An arginine sits on a helix at the edge of our site, offering a binder both a positive charge and a long flank to lie against. Beside it are an aromatic pocket and a glycine-rich loop. The target is a peptidyl-prolyl cis-trans isomerase from Novosphingobium arvoryzae, and our partner for it is a 65-residue minibinder. Every structure and effect here comes from computation, with no experiment behind it.

Here is the target: MKAAPTASPLAIALPLKLIIPPRQRLCDTAAAEGLRYKVLRPGKGGMPAASDRVQVHYIGYLAKDGEVFDQGRDVTFAVTRVIPGFADGLKLMTPGSIYRLCIPHTLGYGEEGSGPIPPSADLVFQVELVAINPQK

And here is the starting binder: QSVDEVMAEMRSLGEDEAFELAKRVVRRLKRAARAGDAEAKAELKRFEYALFRFYGKIPLDFDDQ

The predicted pose of the binder on its target:
């Protein structure tokens, strides 16, 4: 397999935004309040409670166009500190699982948006739950 | 109190205290912006970007009802 040319003679090479393809923006299972999800890999053990902290790997992108707005590896969150749709999604997961969470804006940042998240943005996260209540 | 001053105060606090301060400031600015204060609306936008730079994480929620 040969590398393709990266640009035409008249083009300046552009930094490309990371765009997640449409098939990876969709979920197949309904949960409460309009949250949807897709199990990409099952896990084992208990599920996080609202009072827990979790260690995750994640990538977040806009449902509308697939534009990635954030990603992280070995990130620890208190479940109480994340948007409702992400918290509700975490409570469905077990350690070792990978889920796609499709979060309607009403469970995200709402009609106002927040910082880099535009108004009324539906969000998608692919999340791996690494641990519940990891050691500091 | 300006965005820069809030961020400086947050850097001097423990992790939990800084997060609670961030939430208080966001709630205050949103209330003023919803009441029509255009300066508060602009300041809220600046603060939200500063918070995302400071914490580096979405899906954090600073609008705790």
């Amino acid at each position: 397999m040969k590398a393709a040319p990266t640009a035409s003679p008249l083009a300046i090479a552009l930094p490309l935004k990371l765009i997640i393809p449409p098939r990876q923006r969709l979920c197949d299972t309904a949960a409460a309040e309009g949250l949807r999800y897709k199990v990409l890999r099952p896990g084992k053990g208990g599920m996080p409670a609202a009072s827990d902290r979790v260690q995750v790997h994640y990538i977040g992108y806009l449902a509308k166009d697939g534009e990635v707005f954030d990603q992280g590896r070995d990130v620890t969150f208190a479940v109480t500190r994340v948007i409702p749709g992400f918290a509700d999604g975490l409570k469905l997961m077990t350690p070792g699982s990978i889920y796609r969470l499709c979060i309607p804006h009403t469970l995200g940042y709402g009609e106002e948006g927040s910082g880099p998240i535009p108004p009324s943005a539906d969000l998608v996260f692919q999340v791996e739950l690494v641990a519940i209540n990891p050691q500091k | 109190q300006s965005v820069d001053e809030v961020m400086a105060e947050m850097r001097s606090l423990g992790e939990d205290e800084a997060f609670e301060l961030a939430k208080r400031v966001v709630r205050r600015l949103k209330r003023a912006a919803r009441a029509g204060d255009a300066e508060a609306k602009a300041e809220l936008k600046r603060f939200e970007y500063a918070l995302f730079r400071f914490y580096g994480k979405i899906p954090l929620d600073f609008d705790d009802q």

That arginine is the target's Arg81, and the binder's second helix meets it with Glu15, Asp16 and Phe19. The third helix lies along the target's Ser114, Gly115 and Pro116, and a following loop puts the binder's Pro59 in the pocket. Each candidate makes substitutions in the best binder so far, which we call the parent sequence.

## Candidate 1

Glutamine in place of Glu48, alanine in place of Phe52 and proline in place of Ile58: predicted binding falls sharply against the parent sequence. No reliable complex emerges, so we have only the old contacts. Phe52 rests on the target's Pro116, and Ile58 reaches its Phe69, Tyr109 and Ile117. Alanine removes a ring and proline constrains the backbone, but we cannot apportion blame.

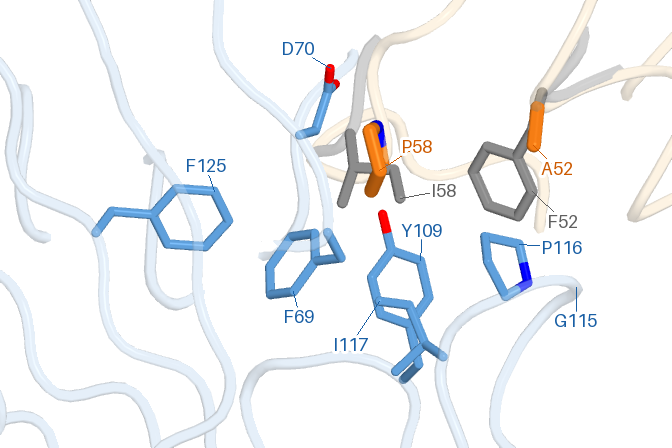
Proline in place of Ile58 and alanine in place of Phe52 near the target's Phe69, Tyr109 and Pro116, with old side chains gray, new ones orange and target residues blue. Each close-up shows one of several predicted models, with close polar atoms joined by dashes; a bond that most other predictions lack is treated as absent in the text.

## Candidate 2

With glutamate in place of Asp16, arginine in place of Lys41, glutamine in place of Phe52 and leucine in place of Asp61, the model far underperforms the parent sequence. Again the placement is uncertain. Lys41 has no steady target contact to lose, whereas Asp16 and Asp61 both engage the target's Arg81. Making position 52 polar may also cost packing.

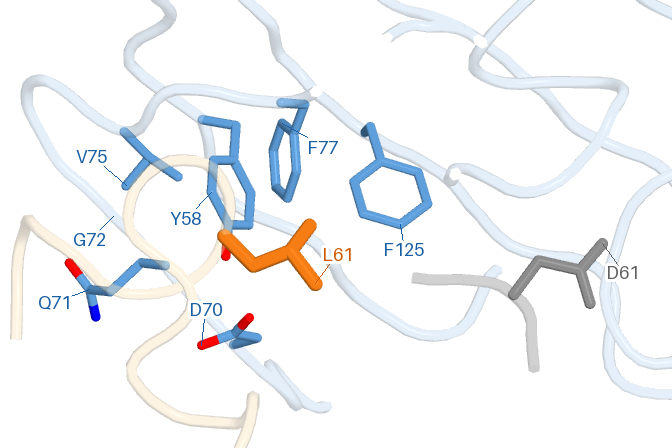
Leucine in place of Asp61, laid onto the parent's pose, with the target's Tyr58, Asp70 and Phe77.

## Candidate 3

Leucine in place of Asp16, leucine in place of Phe19, valine in place of Phe52 and tyrosine in place of Leu60 make for a much worse predicted binder. There is no trustworthy pose to inspect. In the parent, Asp16, Phe19 and Leu60 all touch the target's Arg81, so its surroundings change together, and leucine cannot supply aspartate's salt bridge.

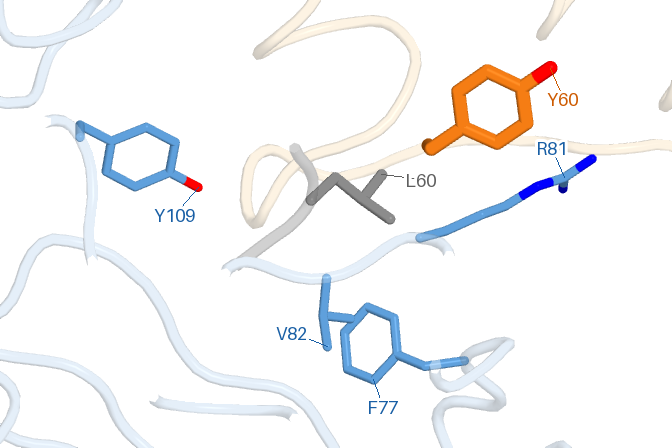
Tyrosine in place of Leu60, laid onto the parent's pose, near the target's Phe77 and Arg81.

## Candidate 4

Tryptophan in place of Phe19, glutamine in place of Glu48 and serine in place of Asp61 make the design bind better in the prediction. Trp19 still lies against the target's Arg81, and its broader ring may suit that flat, charged group. Gln48 stays on the target's Ser114 but loses the hydrogen bond to Gly115. Ser61 keeps the backbone bond to the target's Arg81 while leaving Val82. We cannot separate their contributions, and all three enter the parent sequence.

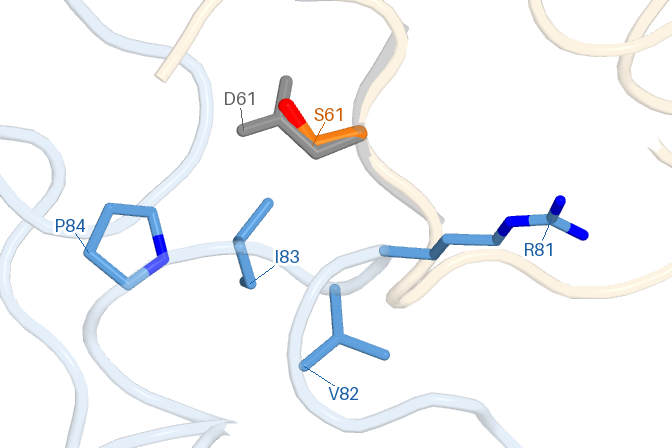
Serine in place of Asp61, beside the target's Arg81, Val82 and Ile83.

## Candidate 5

Introduced alone, leucine in place of Pro59 is a large setback for predicted binding. Leucine occupies the same target pocket of Tyr58, Phe77, Val82, Phe86 and Phe125, even adding a backbone hydrogen bond to Asp70. But the binder's neighbouring Ile58 loses its packing against the target's Tyr109. Perhaps this particular loop cannot accommodate leucine without shifting.

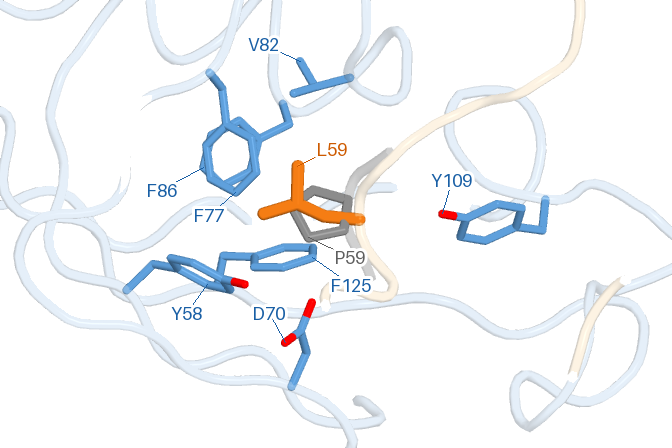
Leucine in place of Pro59, among the target's Tyr58, Phe77, Phe86 and Phe125.

## Candidate 6

Valine in place of Ile58: computed binding goes down. One carbon shorter, valine keeps the target's Phe69 and Tyr109 but no longer reaches Pro116 or Ile117, and the backbone bond to Tyr109 goes too. The binder's Phe52 gains contact with the target's Asp70, apparently too little compensation in this setting.

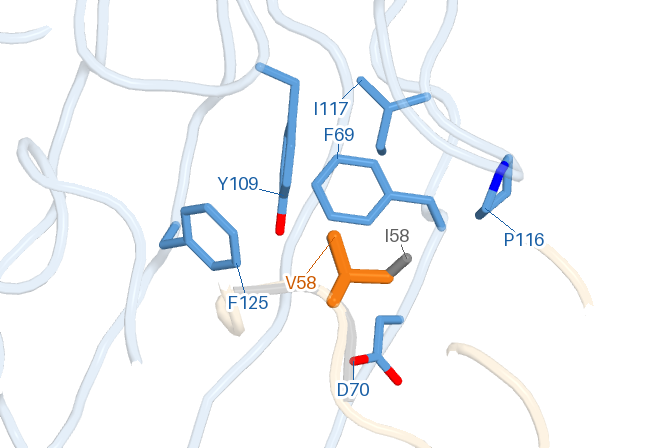
Valine in place of Ile58, near the target's Phe69, Tyr109, Pro116 and Ile117.

## Candidate 7

With glutamate in place of Asp16, asparagine in place of Arg34 and methionine in place of Phe52, the prediction falls far short of the parent sequence. Glu16 preserves the salt bridge to the target's Arg81, and Asn34 gives up only a glancing contact with Glu112. Met52 extends beyond the target's Pro116 to Tyr109 and Ser114. These contacts do not explain the drop.

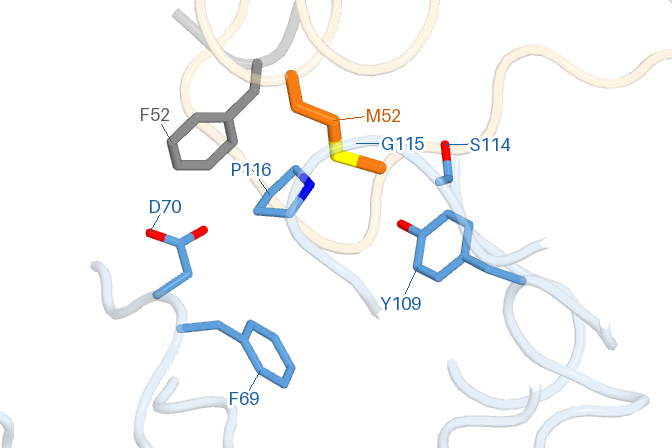
Methionine in place of Phe52, near the target's Tyr109, Ser114 and Pro116.

## Candidate 8

Tyrosine in place of Lys57 makes for a far worse binder in the model. Lysine lies along the target's Val75 and Phe77. Tyrosine turns instead to Asp70 and Pro116, hydrogen bonding to the backbone of Ser114. The vacated hydrophobic patch seems to matter more than these new contacts.

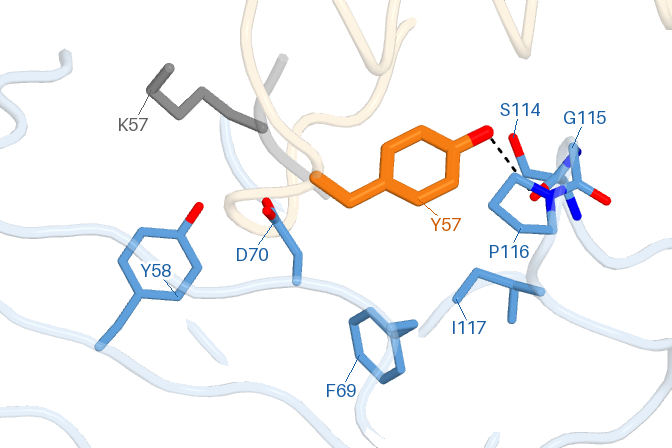
Tyrosine in place of Lys57, near the target's Asp70, Ser114 and Pro116.

## Candidate 9

Tryptophan in place of Ser61 is predicted to make the design bind much worse. The backbone bond to the target's Arg81 survives, and the ring spreads beyond Ile83 onto Val82 and Pro84. Meanwhile the binder's Pro59 loses touch with the target's Tyr58, suggesting that bulk at the rim unseats the residue in the pocket.

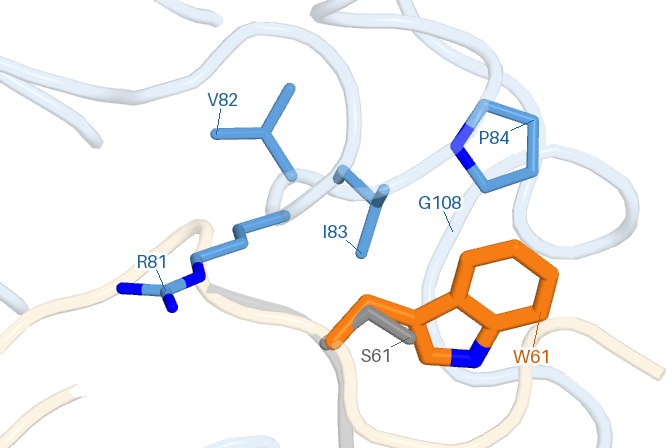
Tryptophan in place of Ser61, beside the target's Val82, Ile83 and Pro84.

## Candidate 10

In this binder, proline in place of Asp16 is a major setback for computed binding. Aspartate forms a salt bridge with the target's Arg81, which proline merely brushes. Losing the charge pair is a likely cause, though proline could also disturb the second helix.

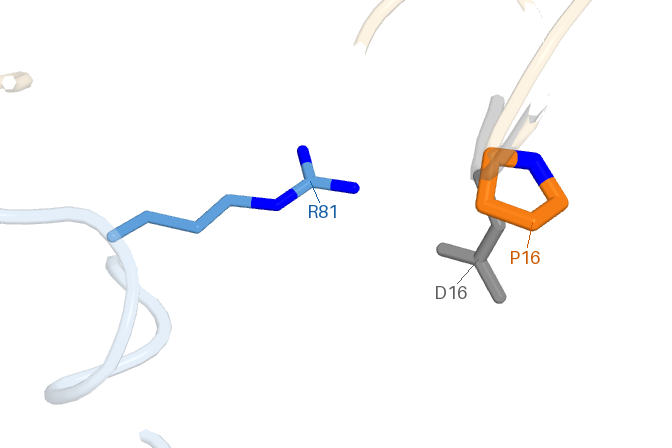
Proline in place of Asp16, with the target's Arg81.

## Candidate 11

Glutamine in place of Glu15, tyrosine in place of Trp19, isoleucine in place of Arg34 and valine in place of Ile58: predicted binding declines. Neutral Gln15 loses the salt bridge to the target's Arg81, while Tyr19 offers it a smaller ring. Ile34 makes no lasting contact, and Val58 again misses the target's Pro116. Several modest losses may be adding up.

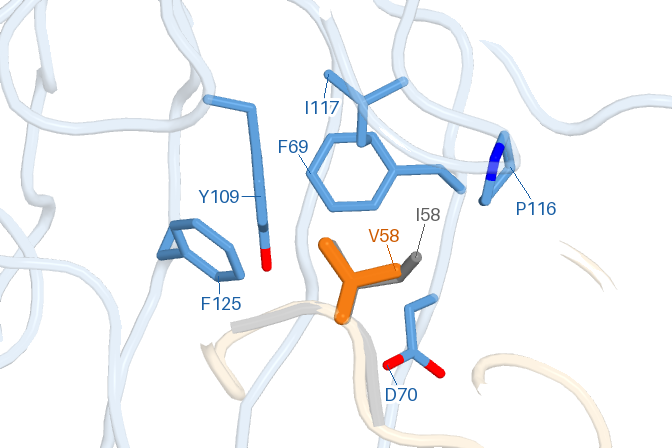
Valine in place of Ile58, near the target's Phe69, Asp70, Tyr109 and Ile117.

## Candidate 12

With glutamine in place of Asp16, tyrosine in place of Gln48, leucine in place of Tyr49 and leucine in place of Lys57, the model ranks far below the parent sequence. It settles on no dependable complex. Glutamine lacks the charge that pairs with the target's Arg81, and leucine lacks the hydroxyl that Tyr49 can offer the target's Gly115. Neither loss is tested alone here.

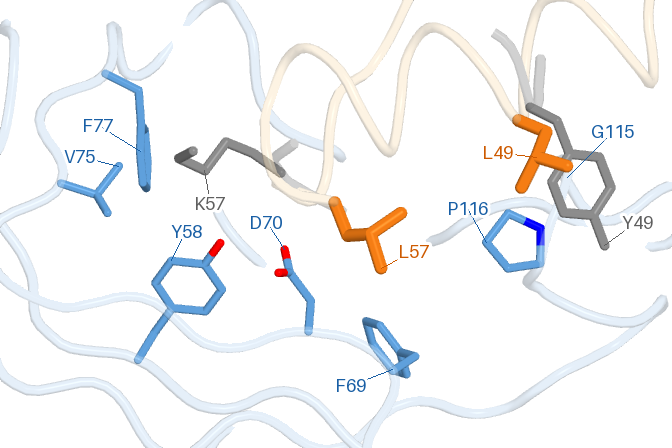
Leucine in place of both Lys57 and Tyr49, laid onto the parent's pose, near the target's Val75, Phe77 and Pro116.

## Candidate 13

Serine in place of Arg34 makes for a better predicted binder. Arginine only grazes the target's Glu112 by this stage, and serine has no steady partner, so the contacts leave the gain unexplained. Asparagine and isoleucine here came with other changes and offer no clean comparison. Ser34 joins the parent sequence.

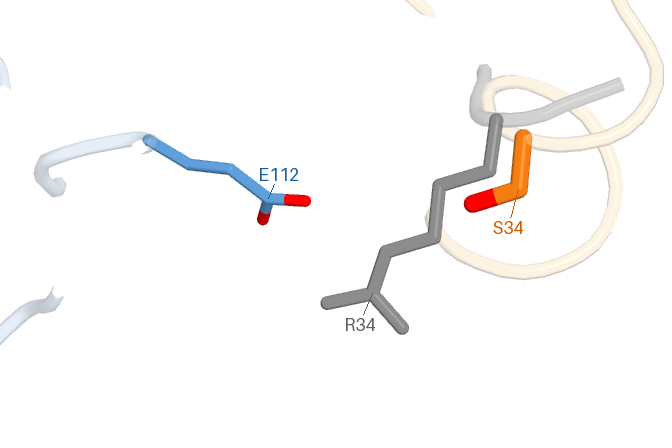
Serine in place of Arg34, with the target's Glu112.

## Candidate 14

Tyrosine in place of Phe52, histidine in place of Lys57, valine in place of Ile58 and leucine in place of Pro59 make the modelled design bind better. Tyr52 adds a hydrogen bond to the target's Ser114 while staying on Pro116. His57 keeps the target's Val75 and Phe77 and hydrogen bonds to its Tyr58. Val58 now reaches the target's Pro116 and Ile117, and Leu59 fills the pocket, adding Val82 and a backbone bond to Asp70. The bond to the target's Gly115 passes from the binder's Tyr49 to Gln48.

Notice that Val58 and Leu59 each lowered the prediction alone. A smaller neighbour may make room for leucine, or the new hydrogen bonds may compensate. We carry all four forward.

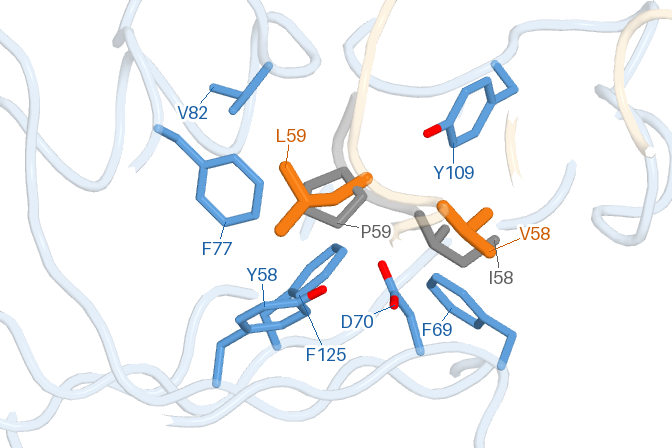
Leucine in place of Pro59 and valine in place of Ile58, among the target's Tyr58, Phe69, Phe77 and Tyr109.

## Candidate 15

On its own, lysine in place of Leu59 is a severe setback for predicted binding. No convincing pose remains. Leucine sits among the target's Phe77, Val82, Phe86 and Phe125, and burying a charge in such oily surroundings is probably too costly.

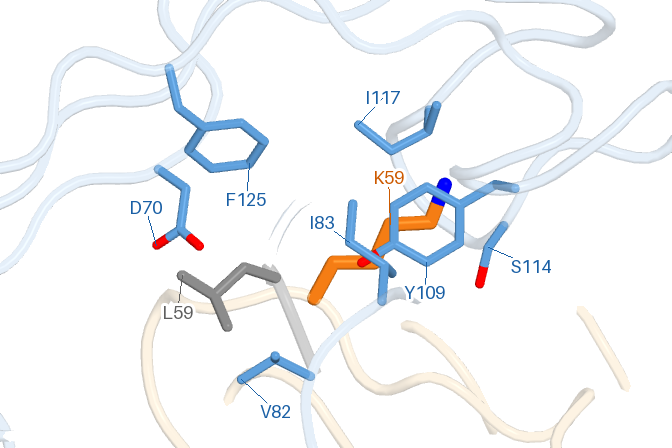
Lysine in place of Leu59, laid onto the parent's pose, near the target's Val82, Ile83 and Phe125.

## Candidate 16

Tyrosine in place of Lys30, histidine in place of Gln48 and asparagine in place of Gly56: computed binding drops steeply. The binder's position is unresolved. Tyrosine cannot reproduce the salt bridge to the target's Glu112, and histidine may miss glutamine's hydrogen bonds to Ser114 and Gly115. Gly56 scarcely meets the target, but its flexibility may help the loop turn.

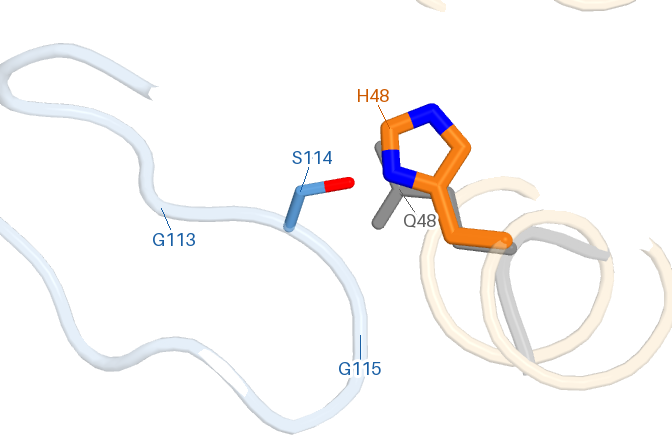
Histidine in place of Gln48, laid onto the parent's pose, beside the target's Gly113, Ser114 and Gly115.

## Candidate 17

With aspartate in place of Ser61, the model underperforms the parent sequence. This reversal keeps the backbone bond to the target's Arg81 and regains Val82, so no lost contact accounts for it. Together with the tryptophan result, it suggests that a small, uncharged side chain suits the spot beside the target's Ile83.

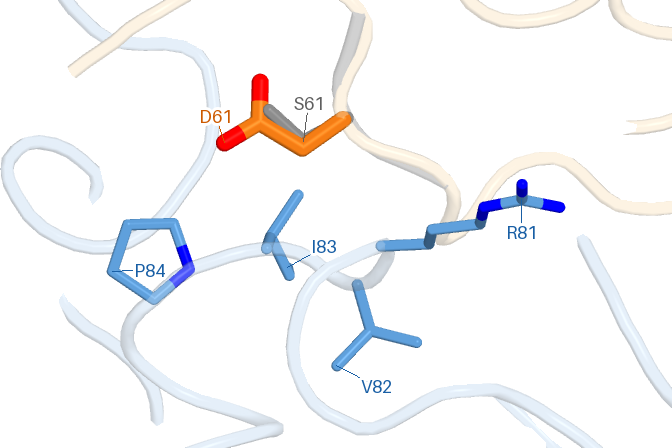
Aspartate in place of Ser61, beside the target's Arg81, Val82 and Ile83.

## Candidate 18

Arginine in place of Gln48, phenylalanine in place of Tyr52, valine in place of Leu59 and threonine in place of Leu60 make for a much worse predicted binder. Arg48 and Phe52 lose their predecessors' hydrogen bonds to the target's glycine-rich loop. Val59 no longer packs in the pocket, and Thr60 leaves the target's Phe77, though it gains a backbone bond to Arg81. The binder's Asp63 also approaches the target's similarly charged Glu112. Any of these could contribute.

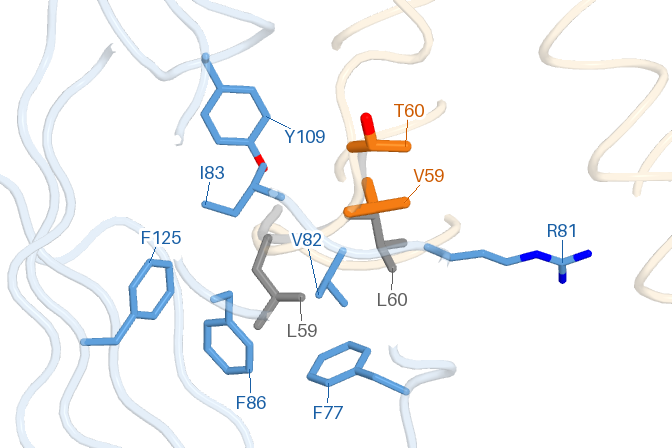
Valine in place of Leu59 and threonine in place of Leu60, near the target's Phe77, Arg81 and Phe86.

## The design and its site

The best design is candidate 14, which also inherits the substitutions of candidates 4 and 13. Its interface is confidently modelled, and it is predicted to bind far better than the starting binder.

Its sequence is: QSVDEVMAEMRSLGEDEAWELAKRVVRRLKRAASAGDAEAKAELKRFQYALYRFYGHVLLSFDDQ

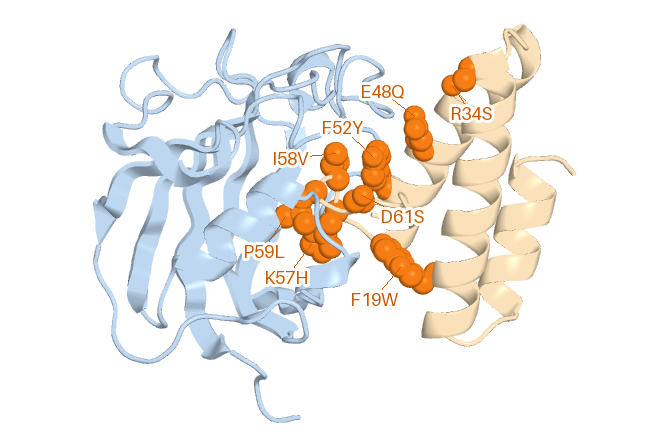
The whole final complex, with the target pale blue, the binder pale orange and side chains that differ from the start as orange spheres.

So what does this target want? The predictions favor a binder loop that seats a hydrophobic side chain at position 59 in the aromatic pocket, held by backbone bonds to the target's Asp70, Arg81, Ile83 and Tyr109. Choose positions 58 and 59 together: isoleucine with proline serves, as does valine with leucine alongside Tyr52 and His57. Keep the target's Val75 and Phe77 covered from position 57, with leucine at 60 and a small, neutral residue at 61.

On the helices, the predictions favor acids at 15 and 16 and a broad ring at 19 around the target's Arg81. The best design also pairs Lys30 with the target's Glu112, has serine at 34, and lays Gln48, Tyr49 and Tyr52 along the glycine-rich loop, combining packing with hydrogen bonds. Avoid charge in the pocket, bulk or an acid at 61, tyrosine at 57 and proline at 16.